Mutating a minibinder against a fruit fly pheromone-binding protein

Target, pheromone-binding protein-related protein 2 from Ceratitis capitata: MKLILTFLFVCGLIISNTEANDLVDKVTKLAQECKGSTGASDADYENLLNYQAPNTDKGKCLTECVLKKSGALGENNKINEAVMVEFIKAGAAGDASIEKIGMEGLQACLKVPQHPNACENAAALNACFTKNLRAKGFKGLPA

Starting binder, 76 residues: SEEEEERRLKAIAIIIQLIPYANFNKTKLEENGGSEGEIEELREAFLEPLEETIAEGLPSPEEREKYLRKFDAVFA

Co-folded model of the target and the binder:
């Protein structure tokens, strides 16, 4: 999810792109709905969006809710690769270097062992995406 | 109100993506030998949409200052 959000802002703020803007609006609405349904705090919401692994139980379930509702995580708690590829391409909006970063992150995170708890599973996937994005220079807000 | 909270959460989502994106672009510009003038142009390009998003969505002066300070830290 954070990977998709990052790509959307990279393209949407600098290069006007209707498809990327629609995806940003969709993901933002899902994050707001999931914040309400999970009871997650403002801090949990910020961590989800700020390239940070969730550090609370509600933050982990917020992550799971958003990944499931977006279609990026299937009901079997595995990454839906086709959906993730679609989101990466939409967010990159024709920028080959951004698309490459996204695809490499997806490949790395397909190897994450599945966790039997759904919220912990989503958190582990989020942590993997976060690690890969930070390695490519997409760091969170300054302290 | 619910509508004000929705605008606030949307603004936060935009800001939290915008500031790290500015940092990413600044870092890439520096790595490619960008001048101080080019970095300042980049800063101004990001500051305008940041201030607009803050003005439209964040009613709290404390939250406004928090994010402006974090943005300034990117270019310090």

The site included the target's hydrophobic N-terminal stretch, a mixed polar and nonpolar surface from T28 to Y51, and the C-terminal loop from F138 to A143. The binder laid its first helix across these, with helix 2 near the N-terminal stretch and helix 3 beside target E46 and P142. All structures and binding outcomes here were computational estimates, and none was measured. Each step mutated the parent, meaning the best design so far.

Step 1 made Y21Q and T27D in helix 1, and the design ranked higher. Y21 had rested on target F9, V10 and I14, while glutamine kept no steady contact. D27 formed a salt bridge with target K139, where threonine had no regular partner. That charge pair may have outweighed the lost packing and a lost bridge from binder K10 to target D25. Both mutations were kept.

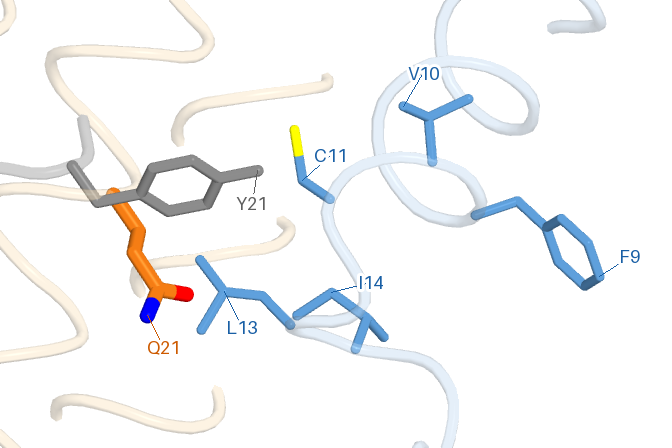
Y21Q near target F9, V10 and I14, with the old side chain gray, the new one orange and target residues blue. Throughout, dashed lines are the polar contacts of just the one model drawn; a bond that most other predictions lack is treated as absent in the text.

Step 2 tried L9V and A13Q in helix 1, which were predicted to be very damaging. L9 had nestled among target Q32, K35 and Y45. The shorter valine met target T28 and L49 instead, and Q13 hydrogen-bonded to the L49 backbone. The pose shifted and binder I12 left target Y45, suggesting that the helix had been unseated. The parent stayed.

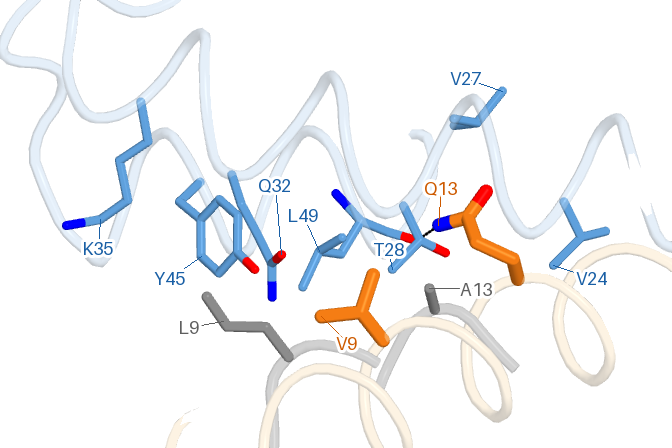
L9V and A13Q among target V24, T28, Q32, K35, Y45 and L49.

With P20M and N25L in helix 1, step 3 was expected to give a stronger binder. Proline had touched target G140, and methionine reached N50 and Y51 as well. N25 had only grazed target C11, whereas leucine lay against both F7 and C11, a good match for that greasy surface. Removing a mid-helix proline may also have helped. This became the parent.

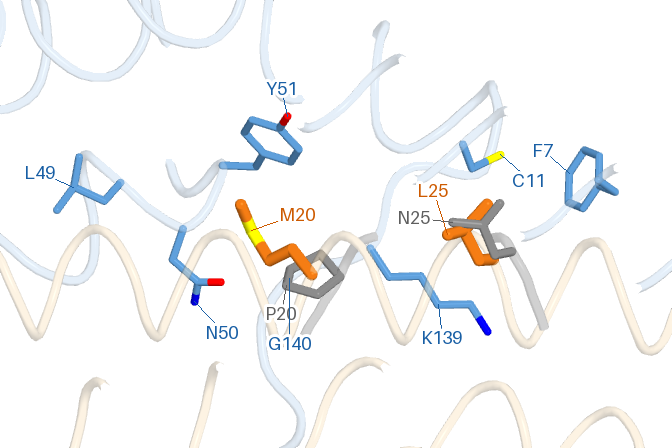
P20M and N25L with target F7, C11, N50, Y51 and G140.

Step 4 combined M20F in helix 1, F46M in helix 2 and K66Y in helix 3, and was predicted to be advantageous. F20 kept methionine's partners and added target F138 and L141, its broad ring apparently filling the space better. Binder position 46 moved from target I15 to C11. Y66 replaced a salt bridge to target E46 with a hydrogen bond and packing. No mutation could be credited alone, and all three were carried forward.

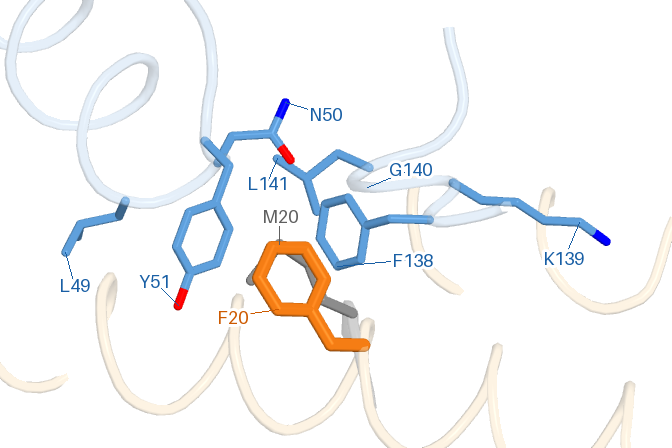
M20F among target N50, Y51, F138, G140 and L141.

In step 5, E6D, R8F and L29H in helix 1 ranked far lower. D6 only brushed target Q32, as glutamate had. F8 touched target D42 but could not replace arginine's salt bridge, and the more polar H29 lost leucine's hold on target L3 and F7. The pose shifted, and the set was dropped.

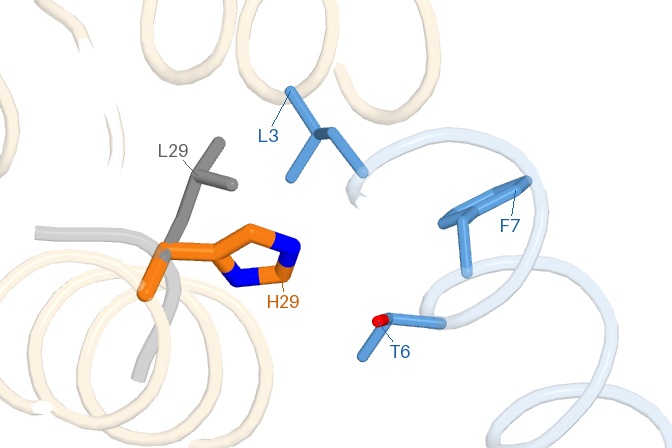
L29H beside target L3, T6 and F7.

Step 6 paired I19L in helix 1 with E38N in helix 2 and was expected to yield a much weaker binder. Position 19 still touched target L141, but the shorter N38 lost glutamate's contact with target I4. Hydrogen bonds from binder N23 and K70 to the backbone of the target's C-terminal loop also disappeared, which may have contributed. Neither mutation was kept.

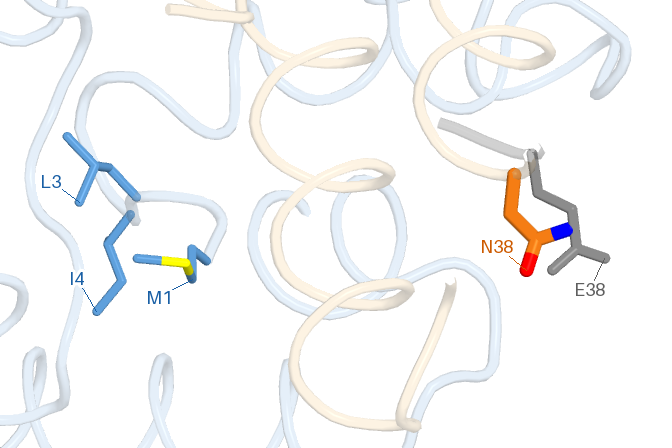
E38N near target M1, L3 and I4.

E5Q and Q21W, both in helix 1, were predicted to be highly damaging in step 7. Q5 removed a like-charge approach to target D42, and W21 reached target V10, I14 and I98, where glutamine had made little contact. Both looked helpful locally, but binder F20 lost target N50 and L141, so the bulky indole may have disturbed its neighbor. The parent stood.

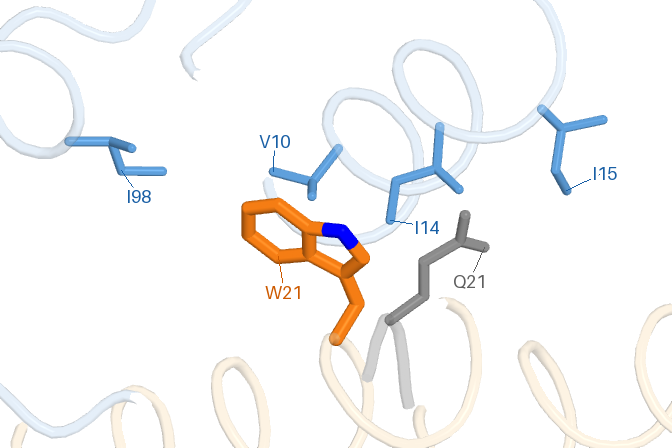
Q21W with target V10, I14, I15 and I98.

Step 8 introduced A13H, I16H and D27Q in helix 1, and the result ranked far below the parent. H13 hydrogen-bonded to target T28 and touched V24, V27 and L49. H16 put a polar ring against target L49 and L141, where isoleucine had been a natural fit, and Q27 reduced the K139 salt bridge to a hydrogen bond. The added contacts apparently could not offset the poorer chemistry, and the set was discarded.

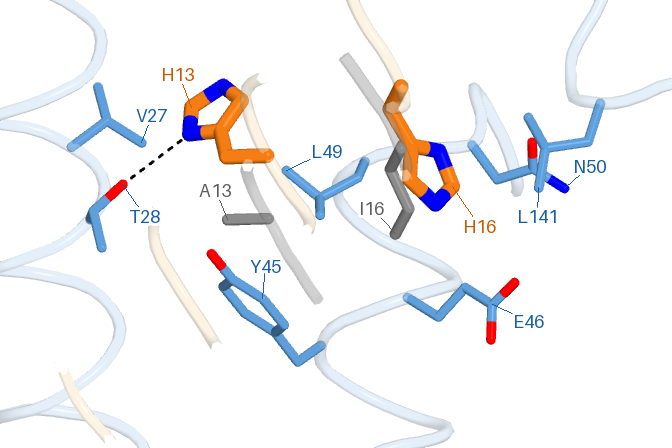
A13H and I16H among target V27, T28, E46, L49, N50 and L141.

Step 9 brought L9F and K10R into helix 1, for what was expected to be a weaker binder. F9 kept leucine's contacts and added target A31, while R10 formed a salt bridge with target D25. Binder A13 lost target T28 and N23 lost its bond to G140, hinting that the ring nudged the helix. The pair was rejected.

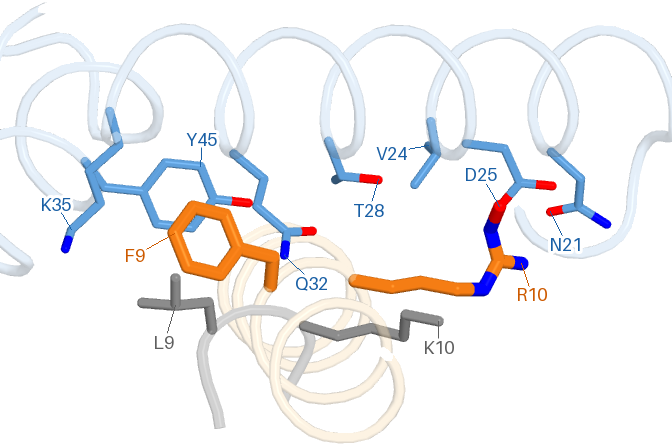
L9F and K10R near target D25, T28, Q32, K35 and Y45.

For step 10, L42Q in helix 2 and K70Y in helix 3 were predicted to be severely damaging. Binder position 42 had no lasting target contact before or after. K70 had hydrogen-bonded to the backbone of target P142 and A143, but Y70 lay against V112, P113 and A124 in a different pose. Losing the lysine anchor, or a leucine that supported the binder's fold, could explain the move. The parent remained.

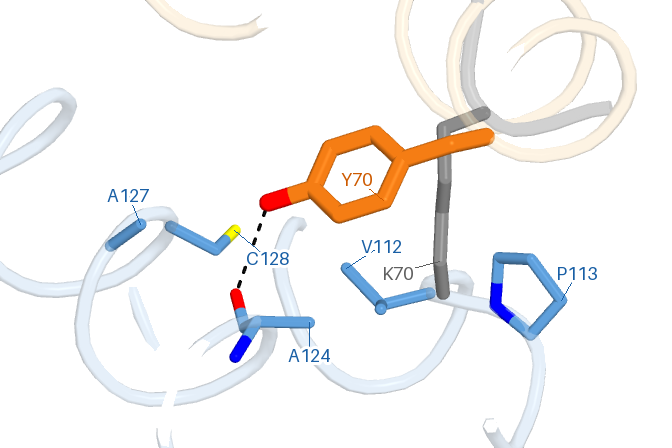
K70Y near target V112, P113 and A124, with the old binder laid onto the new pose.

Step 11, L9Q in helix 1 with E41I in helix 2, ranked lower. Q9 held on to target Q32 and Y45 but lost K35, and probably covered the tyrosine less well than leucine. I41, although hydrophobic, lost the contact that glutamate had made with target I4. Both were set aside.

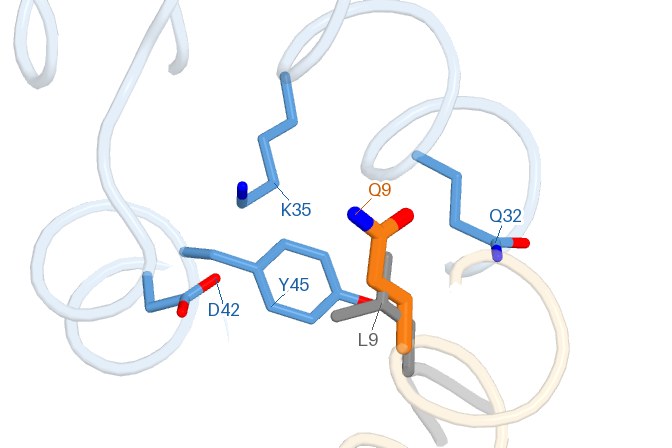
L9Q with target Q32, K35, D42 and Y45.

The step 12 design, carrying E6M and I19K in helix 1, was expected to be a far weaker binder. M6 made fuller contact with target Q32. K19 still touched target L141, but brought a charge to a nonpolar neighbor. Binder I16 lost L141 and Y66 lost target E46, suggesting wider disruption. It was not kept.

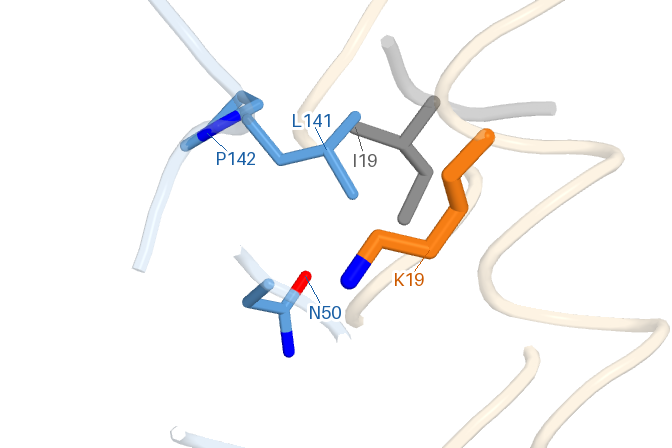
I19K beside target N50, L141 and P142.

Step 13 made L29N in helix 1 and K70E in helix 3, a pair predicted to do great damage. N29 retained target L3 but lost F7. E70 lay against target L141 and P142 without lysine's hydrogen bonds, as a carboxylate cannot donate to backbone carbonyls. The pose shifted, binder F20 left target L141, and the parent was retained.

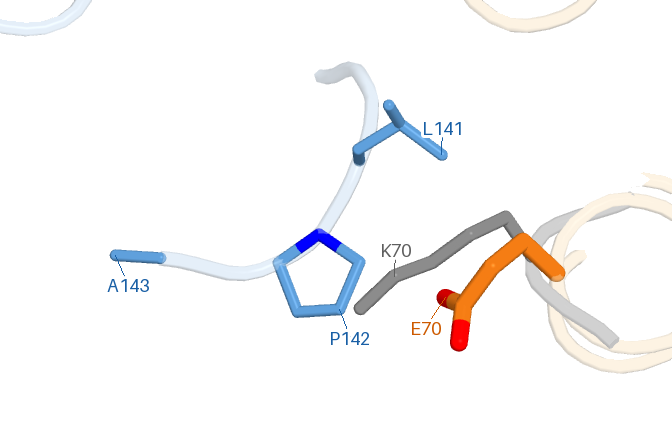
K70E against target L141, P142 and A143.

Q21Y in helix 1 and E41F in helix 2 ranked much lower in step 14. The restored tyrosine found no steady partner, and F41 touched target F7 in place of I4. Binder N23 lost its bond to target G140, but the contacts did not clearly explain so large a drop. The pair was dropped.

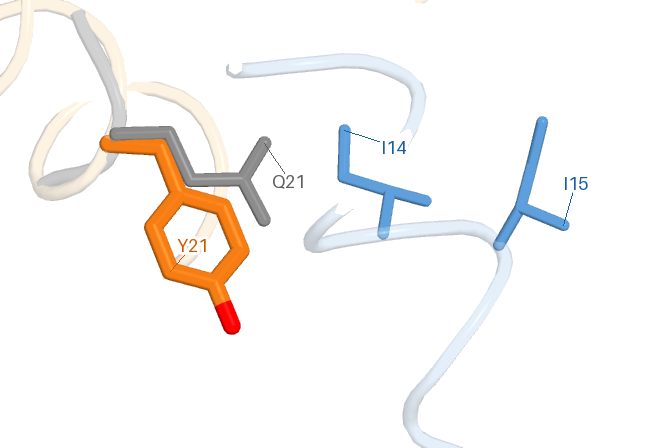
Q21Y near target I14 and I15.

In step 15, E5Q and R8A in helix 1, with L42K in helix 2, were expected to make a much weaker binder. None of the new residues held a target contact, and the pose shifted. Q5 relieved the like-charge pairing with target D42, but A8 gave up the salt bridge to it, a loss shared with R8F. K42 may also have unsettled the binder's fold. Nothing was carried forward.

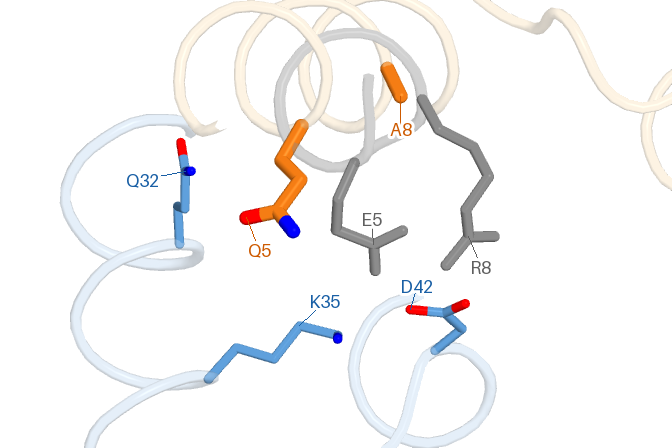
E5Q and R8A near target Q32, K35 and D42.

Step 16 changed helix 3 with Y67K and V74I and was predicted to be strongly damaging. K67 turned tyrosine's hydrogen bond with target E46 into a salt bridge, while I74 only skimmed target P142, which valine had packed against. Binder Y66 lost its bond to E46, and both I16 and F20 left target L141. The new charge pair seemed poor compensation, and the parent stayed.

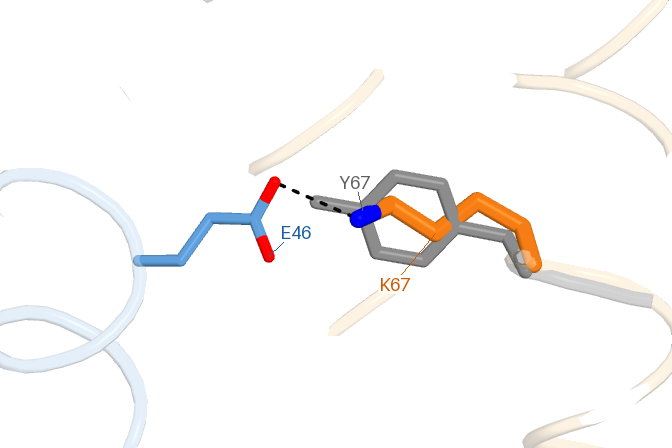
Y67K beside target E46.

Step 17 combined E5W and D27E in helix 1 with M46V in helix 2, and ranked far lower. The old residues had sat by target D42, K139 and C11, respectively. The mutant could not be placed on the target with confidence, so its contacts offered no explanation. It was discarded.

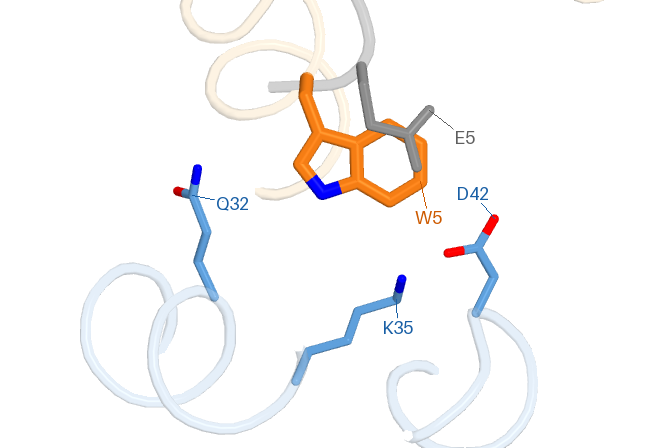
E5W near target Q32, K35 and D42.

With F20M and Q21F in helix 1, step 18 was expected to produce a far weaker binder. M20 kept target N50, Y51 and G140 but gave up F138 and L141, reversing the contact gain of step 4. F21 picked up target V10, yet this was another aromatic at position 21 in a lower-ranked design. The parent was unchanged.

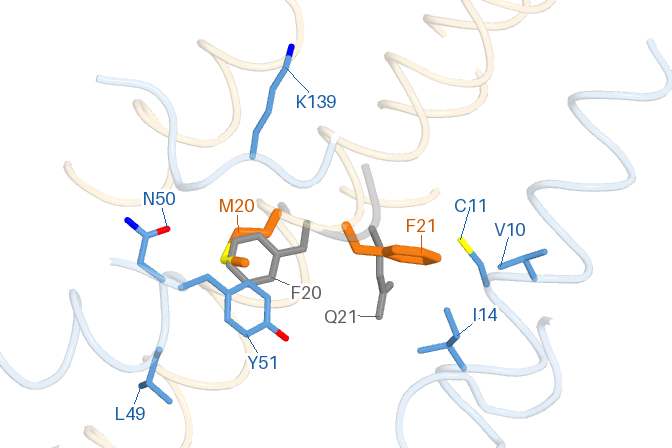
F20M and Q21F among target V10, I14, N50 and Y51.

Step 19 placed L9Y in helix 1, A45S in helix 2 and K70R in helix 3, and was predicted to be very damaging. Y9 added hydrogen bonds to target K35 and D42, and S45 lost alanine's faint contact with target L8. R70 formed a salt bridge with target E46 and bonded to the backbone of L141 and P142, leaving A143. The pose shifted and binder F20 lost L141, so the larger side chains may have gained bonds at the expense of fit. These were rejected too.

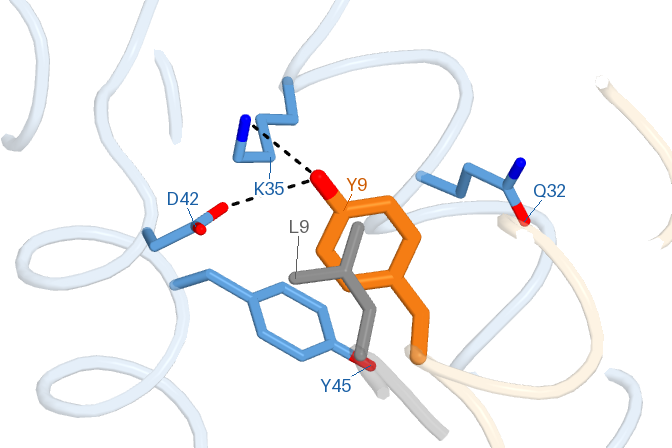
L9Y with target Q32, K35, D42 and Y45.

The best design overall came from step 4 and carried P20F, Y21Q, N25L, T27D, F46M and K66Y. It ranked far higher than the start, with a confidently predicted interface.

Final binder: SEEEEERRLKAIAIIIQLIFQANFLKDKLEENGGSEGEIEELREAMLEPLEETIAEGLPSPEEREYYLRKFDAVFA

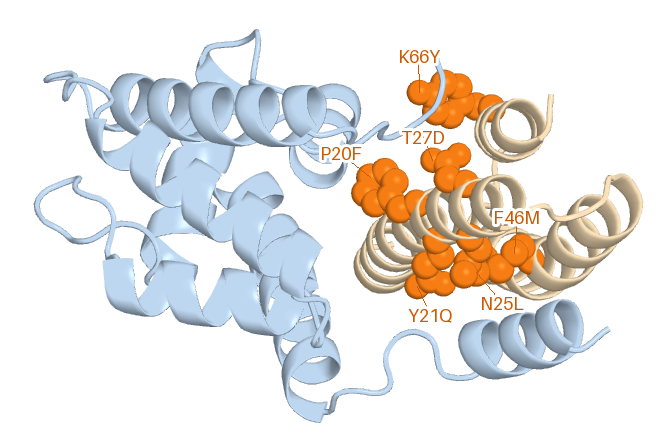
The final complex, with the target pale blue, the binder pale orange and side chains that differ from the start as orange spheres.

Because mutations always came in groups, the preferences at single positions remained inferences. The predictions favored a nonpolar center on binder helix 1: phenylalanine at 20 between target Y51 and the C-terminal loop, and isoleucines at 16 and 19 against target L141. Leucine at 9 suited target Y45, with a small alanine at 13 facing T28. Leucines at 25 and 29 and methionine at 46 covered the target's hydrophobic N-terminal helix.

Around that center, the predictions favored binder R8 paired with target D42, D27 with target K139, tyrosines at 66 and 67 bonded to target E46, and K70 bonded to the backbone of target P142 and A143. They disfavored designs with aromatics at binder position 21, polar residues at 16, 19 or 29, or replacements for L9 or K70. Extra contacts were repeatedly accompanied by a lower rank when the pose shifted or the binder's hold on the target's C-terminal loop loosened.